Side-chain swaps in a minibinder against a universal stress protein

The starting design is a 64-residue minibinder modelled against a universal stress protein from Alicyclobacillaceae.

Target sequence: MKKILLATDGSDSAQKATETVKQFLTAYSELQVIVLHVSYNAMLYDTATFTPATVYEELNRQQQEITHQLEAECSNVFANWQDRVRFVNVVGYPSGEICRVAEEEHADLIVVGSHGKSAVDRLLLGSVSHGVLNHAKVSVLVVR

Starting binder: PLREIELRLPDGTQVSISPGSPVKFSAKNLTLEFSFGEDADDEEMRALARFIKELVEKNRAEQQ

The two are predicted to dock like this:
Amino acid sequence: MKKILLATDGSDSAQKATETVKQFLTAYSELQVIVLHVSYNAMLYDTATFTPATVYEELNRQQQEITHQLEAECSNVFANWQDRVRFVNVVGYPSGEICRVAEEEHADLIVVGSHGKSAVDRLLLGSVSHGVLNHAKVSVLVVR
Amino acid sequence: PLREIELRLPDGTQVSISPGSPVKFSAKNLTLEFSFGEDADDEEMRALARFIKELVEKNRAEQQ
Repeated sequence: MKKILLATDGSDSAQKATETVKQFLTAYSELQVIVLHVSYNAMLYDTATFTPATVYEELNRQQQEITHQLEAECSNVFANWQDRVRFVNVVGYPSGEICRVAEEEHADLIVVGSHGKSAVDRLLLGSVSHGVLNHAKVSVLVVR
Repeated sequence: PLREIELRLPDGTQVSISPGSPVKFSAKNLTLEFSFGEDADDEEMRALARFIKELVEKNRAEQQ
């Protein structure tokens, strides 16, 4: 085992997945971890062509703030392994980008959380984990 | 080539794991769902199965 891709959305279920990845880091001294966050592209989720540009800009700014907070949290959470953990942010559809990045980085395992704090988050995480399980070419671990 | 690995858990249960067929493991506060990648070779499959077993064991031991 040489490389894991950890997909995170910053939820509490991501904490369980994070703790599982820490156990991998302890068990495999040469293991590298990529912490991946997939940002929603505001243009992909715009169902109304009538949305003003200032609304799109604010949504993108909010996503950038979330990404910055997640990167800072990642650095704190993995402080004991900082030379073995990398944070990566990409824009696109979550399950597709997770599978694509795993192939590009030659990951041996994808780790995803599957449960969020809200009913909406739980539905989205379930859809992402289902998509990853069905489409990834590498091994997948879903932590709930 | 191996297309299935059987994993024996500490409680004596056996679990068969093959590519494309996700398998669930449960501990008190942790549920895992796992699937081998289609390109995993025999050595990778054995190593991952061993680690999943150890992960389940550690989480179940913490319940005692």

The binder's fourth strand pairs with the target's last strand, with binder T31, E33 and S35 making backbone hydrogen bonds to target R144, V142 and V140. Alongside, the binder's helix covers a largely hydrophobic patch around target M1, T20, F24 and L141. All structures and binding outcomes here are predictions, with no experimental measurement behind them. Each round alters the best design so far, called the template, and swapped positions always belong to the binder.

1. The first round swaps F to M at position 51, where the helix rests a ring against target Q23, F24 and A27. The swap is likely an improvement, and it enters the template. Methionine keeps F24 and trades the other contacts for target M1, Y28 and L109, suggesting that a flexible, unbranched chain fits this hydrophobic hollow better.

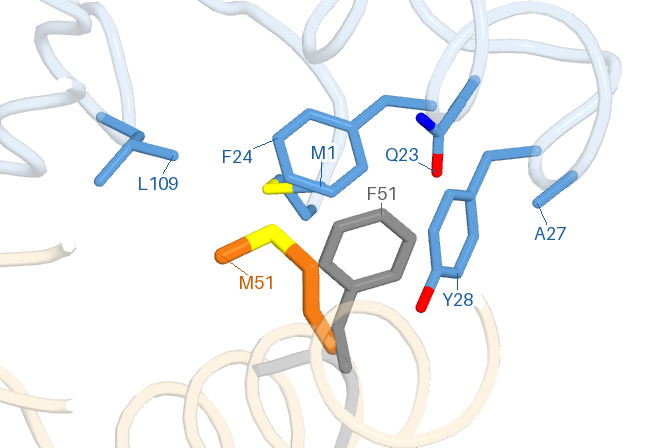
F to M at position 51 near target M1, F24, Y28 and L109, with the old side chain gray, the new one orange and target residues blue. Throughout, dashed lines are the polar contacts of just the one model drawn; a bond that most other predictions lack is treated as absent in the text.

2. Next come T to D at position 31, S to R at 35 and G to A at 37, whose backbones bond to target R144, V140 and S139. The variant is predicted to perform better than the template and replaces it. Those bonds survive, R35 hydrogen-bonds to the backbone of target L133, A136 and V138, and A37 meets V138. This added anchoring may outweigh the loss of binder E38's bond to target K137, though no swap is isolated.

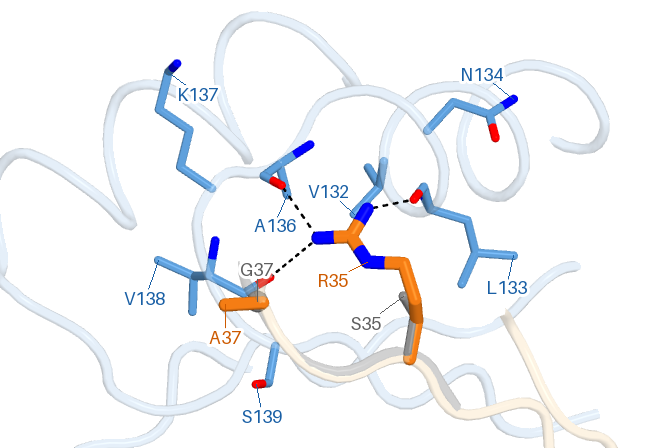
S to R at position 35 and G to A at 37, with target L133, A136, V138 and S139.

3. The helix receives L to V at position 48, M to W at 51 and L to Y at 55. The old residues cover target M1 and L109 (48 and 51), Y28 (51), F24 (51 and 55) and T20 (55). So changed, the binder is expected to bind far worse, and the template stands. No reliable placement emerges; the larger rings may crowd the patch.

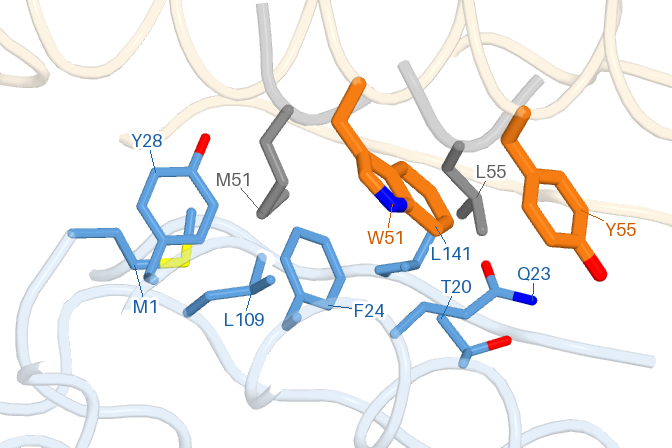
M to W at position 51 and L to Y at 55, with target M1, T20, F24 and Y28.

4. This round swaps A to S at position 27, F to L at 36 and I to M at 52. Only F36 is in even faint contact, with target S139. The variant shows improved binding in the prediction and becomes the template. M52 reaches target L141, while binder F34 leaves target S139 and V140. Methionine's reach is a plausible cause, but the credit is shared.

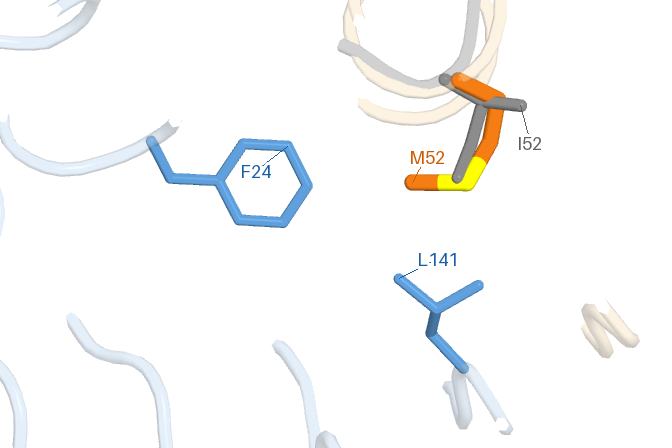
I to M at position 52, with target F24 and L141.

5. The swaps are N to E at position 29, L to I at 32 and N to L at 59. N29 bonds through backbone to target K16, L32 lies against L141 and V143, and N59 grazes Q23. The model expects greatly diminished binding, so none is kept. I32 retains its partners, but the K16 bond disappears and L59 has no stable contact. The contacts alone hardly explain so large a drop.

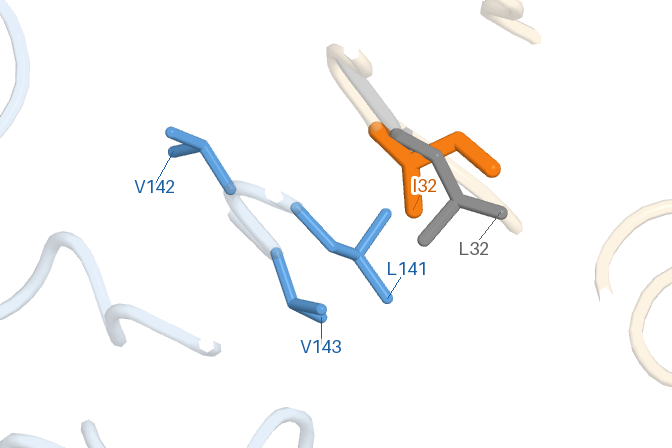
L to I at position 32, with target L141, V142 and V143.

6. Here E to M at position 33 joins L to F at 36 and K to G at 58. E33 lies against target L133 and forms a salt bridge with R144, while L36 and K58 skim target S139 and Q23. The binder is predicted to hold far more loosely than the template, which stays. M33 adds target L125 but gives up the salt bridge, and glycine may also weaken the helix.

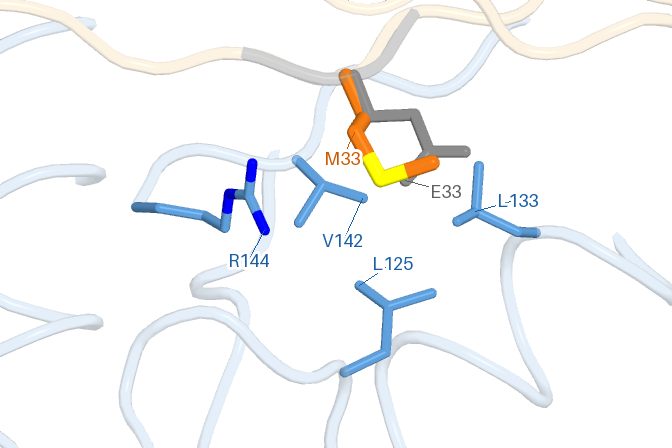
E to M at position 33, with target L125, L133 and R144.

7. The round combines A to Q at position 37 with N to L at 59. A37 sits against target V138 and bonds to S139, and N59 lies at the edge of target Q23. The pair is likely a severe setback and is dropped. The complex cannot be placed with confidence. Glutamine may be too large for the loop, although L59 was also in round 5's losing set.

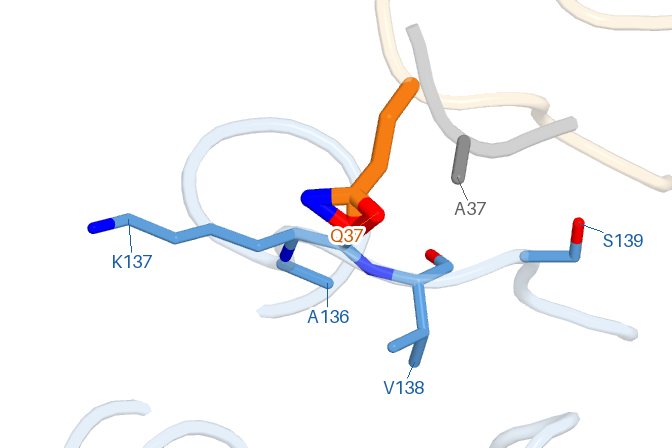
A to Q at position 37, with target V138 and S139.

8. E to M at position 33 returns, with E to D at 44 and L to Y at 55. E33 pairs with target R144, E44 brushes D108 and S139, and L55 covers T20 and F24. In the model, the variant performs worse than the template and is set aside. Y55 hydrogen-bonds to target T20 and adds Q23, while D44 loses touch. The salt bridge is again missing, a possible cause.

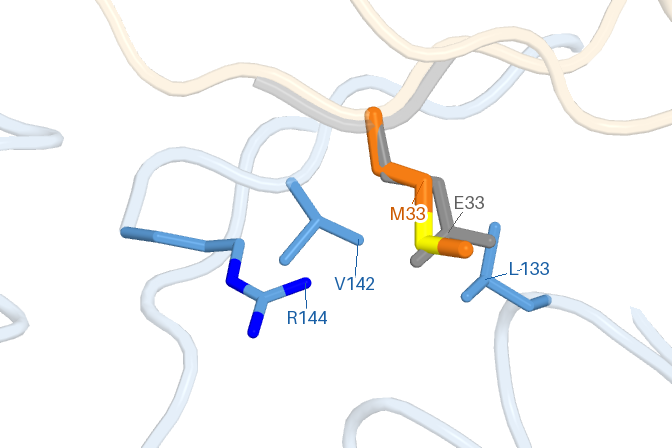
E to M at position 33, with target L133, V142 and R144.

9. The swaps are E to Y at position 33, F to I at 34 and M to I at 51. The old residues meet target L133 and R144 (33), L141 (34), and M1, F24 and Y28 (51). The binder is predicted to bind far worse, so the template remains. Both isoleucines keep those partners, but Y33 shifts to target L124 and V142. Binder D31 takes over the bridge to R144, apparently without making up for the changes.

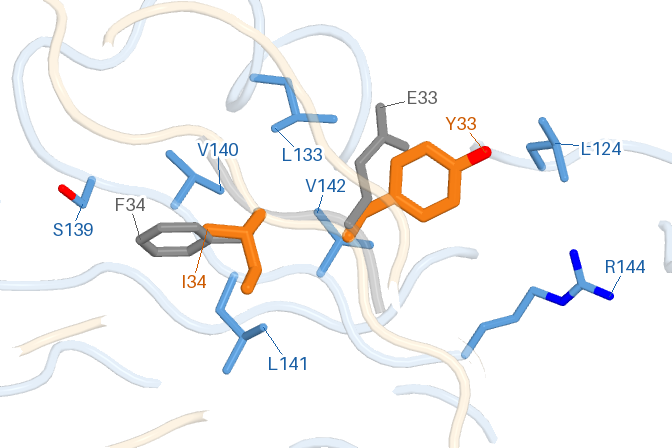
E to Y at position 33 and F to I at 34, with target L124, L141, V142 and R144.

10. L to I at position 55 accompanies E to K at 62. L55 rests on target T20 and F24, and E62 has no lasting contact. The variant shows sharply reduced predicted binding and is discarded. I55 keeps both partners, yet binder M52 leaves target L141 and binder E54 loses a hydrogen bond to target Y28. Branching near the backbone may shift the helix, though the charge reversal could also contribute.

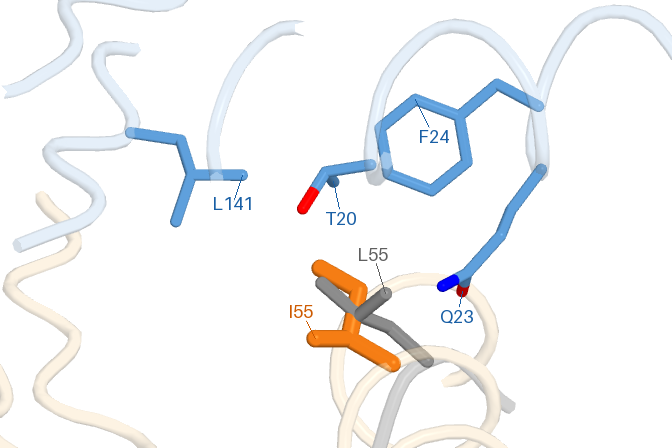
L to I at position 55, with target T20, F24 and L141.

11. This round swaps L to H at position 36, marginally in contact with target S139, and M to V at 51, seated among target M1, F24 and Y28. The model expects much diminished binding, and neither is retained. No dependable structure results. Valine may be too short for the hollow, or histidine may unsettle the loop.

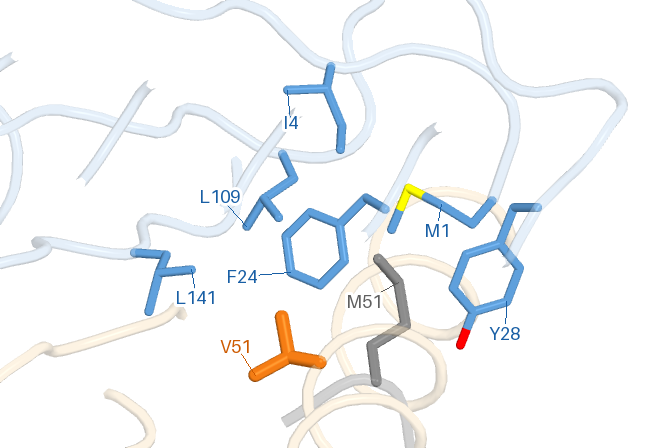
M to V at position 51, laid onto the earlier design's pose, with target M1, F24, Y28 and L109.

12. The swaps are E to F at position 33, M to V at 52 and L to Q at 55, replacing residues that contact target L133 and R144, L141, and T20 and F24, respectively. The computed hold is far looser than the template's, so the template continues. F33 turns to target L125 and V142 without the salt bridge, V52 scarcely reaches L141, and Q55 bonds to T20 but abandons F24. Both strand and helix seem to lose support.

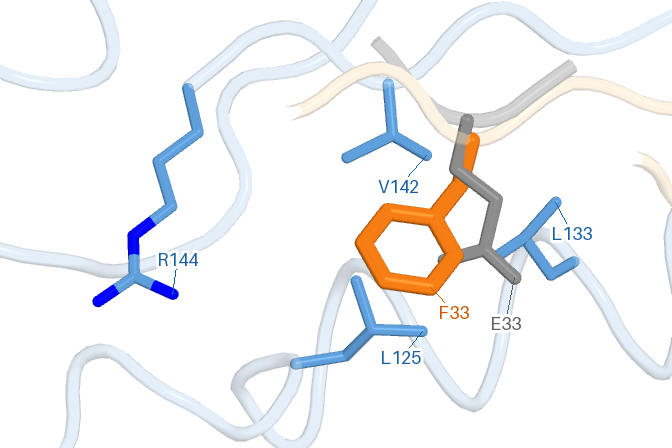
E to F at position 33, with target L125, L133, V142 and R144.

13. F to H at position 34 comes with M to F at 51 and L to I at 55. F34 lies against target L141, M51 against M1, F24 and Y28, and L55 against T20 and F24. The set is likely a major setback and is not adopted. Its placement is too uncertain to read, but burying polar histidine while undoing round 1 could account for the loss.

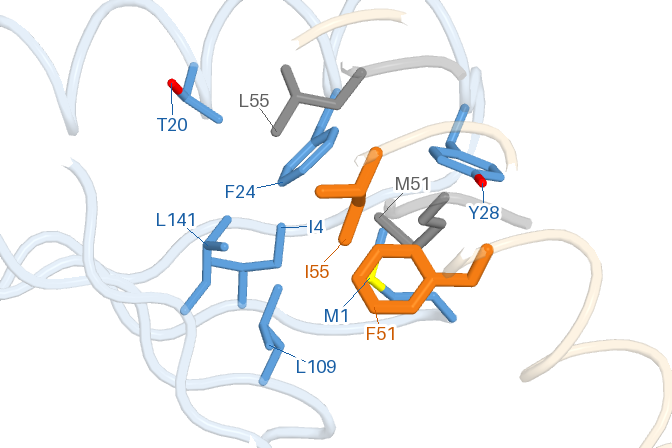
M to F at position 51 and L to I at 55, with target M1, T20, F24 and Y28.

14. The single swap is K to P at position 28, a loop residue with no regular target contact. The variant is predicted to perform on par with the template, which is retained. Proline also stays clear of the target, and a new hydrogen bond from binder N59 to target Q23 brings no evident gain.

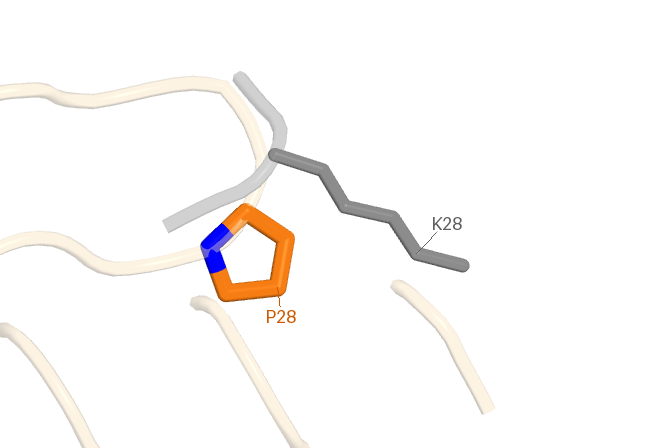
K to P at position 28, with no target residue near enough to draw.

15. The strand receives L to Q at position 30 and E to V at 33, and the helix L to S at 55. L30 skirts target K16, T20, V143 and R144, E33 bridges to R144, and L55 covers T20 and F24. The binder is predicted to bind worse, leaving the template unchanged. Q30 bonds to target T20 and meets V143, but V33 cannot form the salt bridge and S55 keeps only F24, losses that probably outweigh the gain.

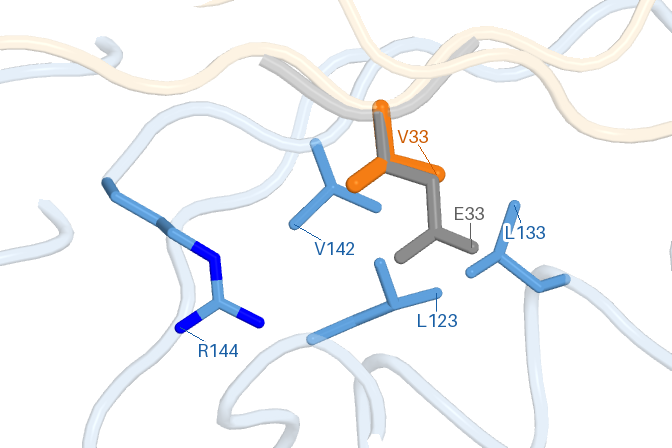
E to V at position 33, with target L133, V142 and R144.

16. L to V at position 32 is paired with E to R at 38. L32 contacts target L141 and V143, while E38 has no settled partner. The variant shows improved modelled binding and becomes the template. V32 keeps both partners, R38 hydrogen-bonds to the backbone of target N134, and binder F34 gains target L109. Valine's preference for strands and the new bond may both help. Binder N29 loses its bond to target K16 here too, so that bond appears dispensable.

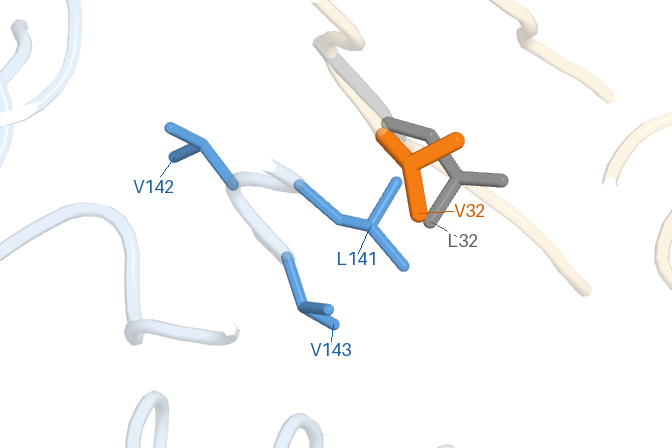
L to V at position 32, with target L141, V142 and V143.

The best design overall carries the swaps of rounds 1, 2, 4 and 16. It is predicted to bind far better than the starting design, with a confidently modelled interface.

Final binder: PLREIELRLPDGTQVSISPGSPVKFSSKNLDVEFRLARDADDEEMRALARMMKELVEKNRAEQQ

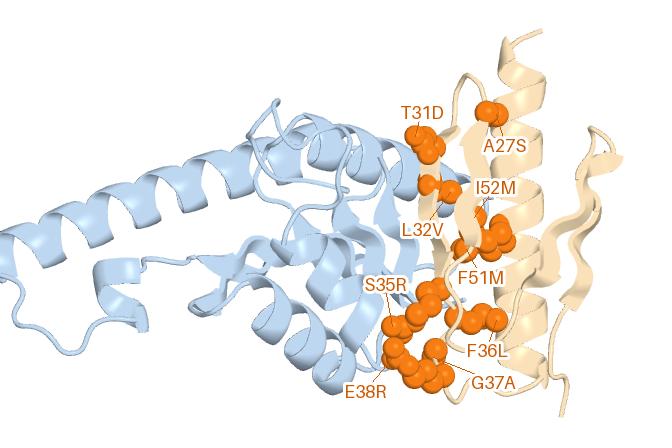
The final complex, with the target pale blue, the binder pale orange and side chains that differ from the start as orange spheres.

For this target, the predictions favor a binder strand paired through positions 31, 33 and 35, with hydrophobic V32 and F34 over target L141. They favor glutamate at 33 opposite target R144, a small residue at 37, and arginines at 35 and 38 reaching the target backbone between L133 and V138. On the helix, they favor flexible methionines at 51 and 52 and leucine at 55, covering target M1, T20, F24, Y28, L109 and L141.

They weigh against hydrophobic replacements for E33, rings or branched side chains at 51, and every replacement tried for L55. Only the preference for methionine over phenylalanine at 51 rests on an isolated swap; the rest are inferred from swaps made together.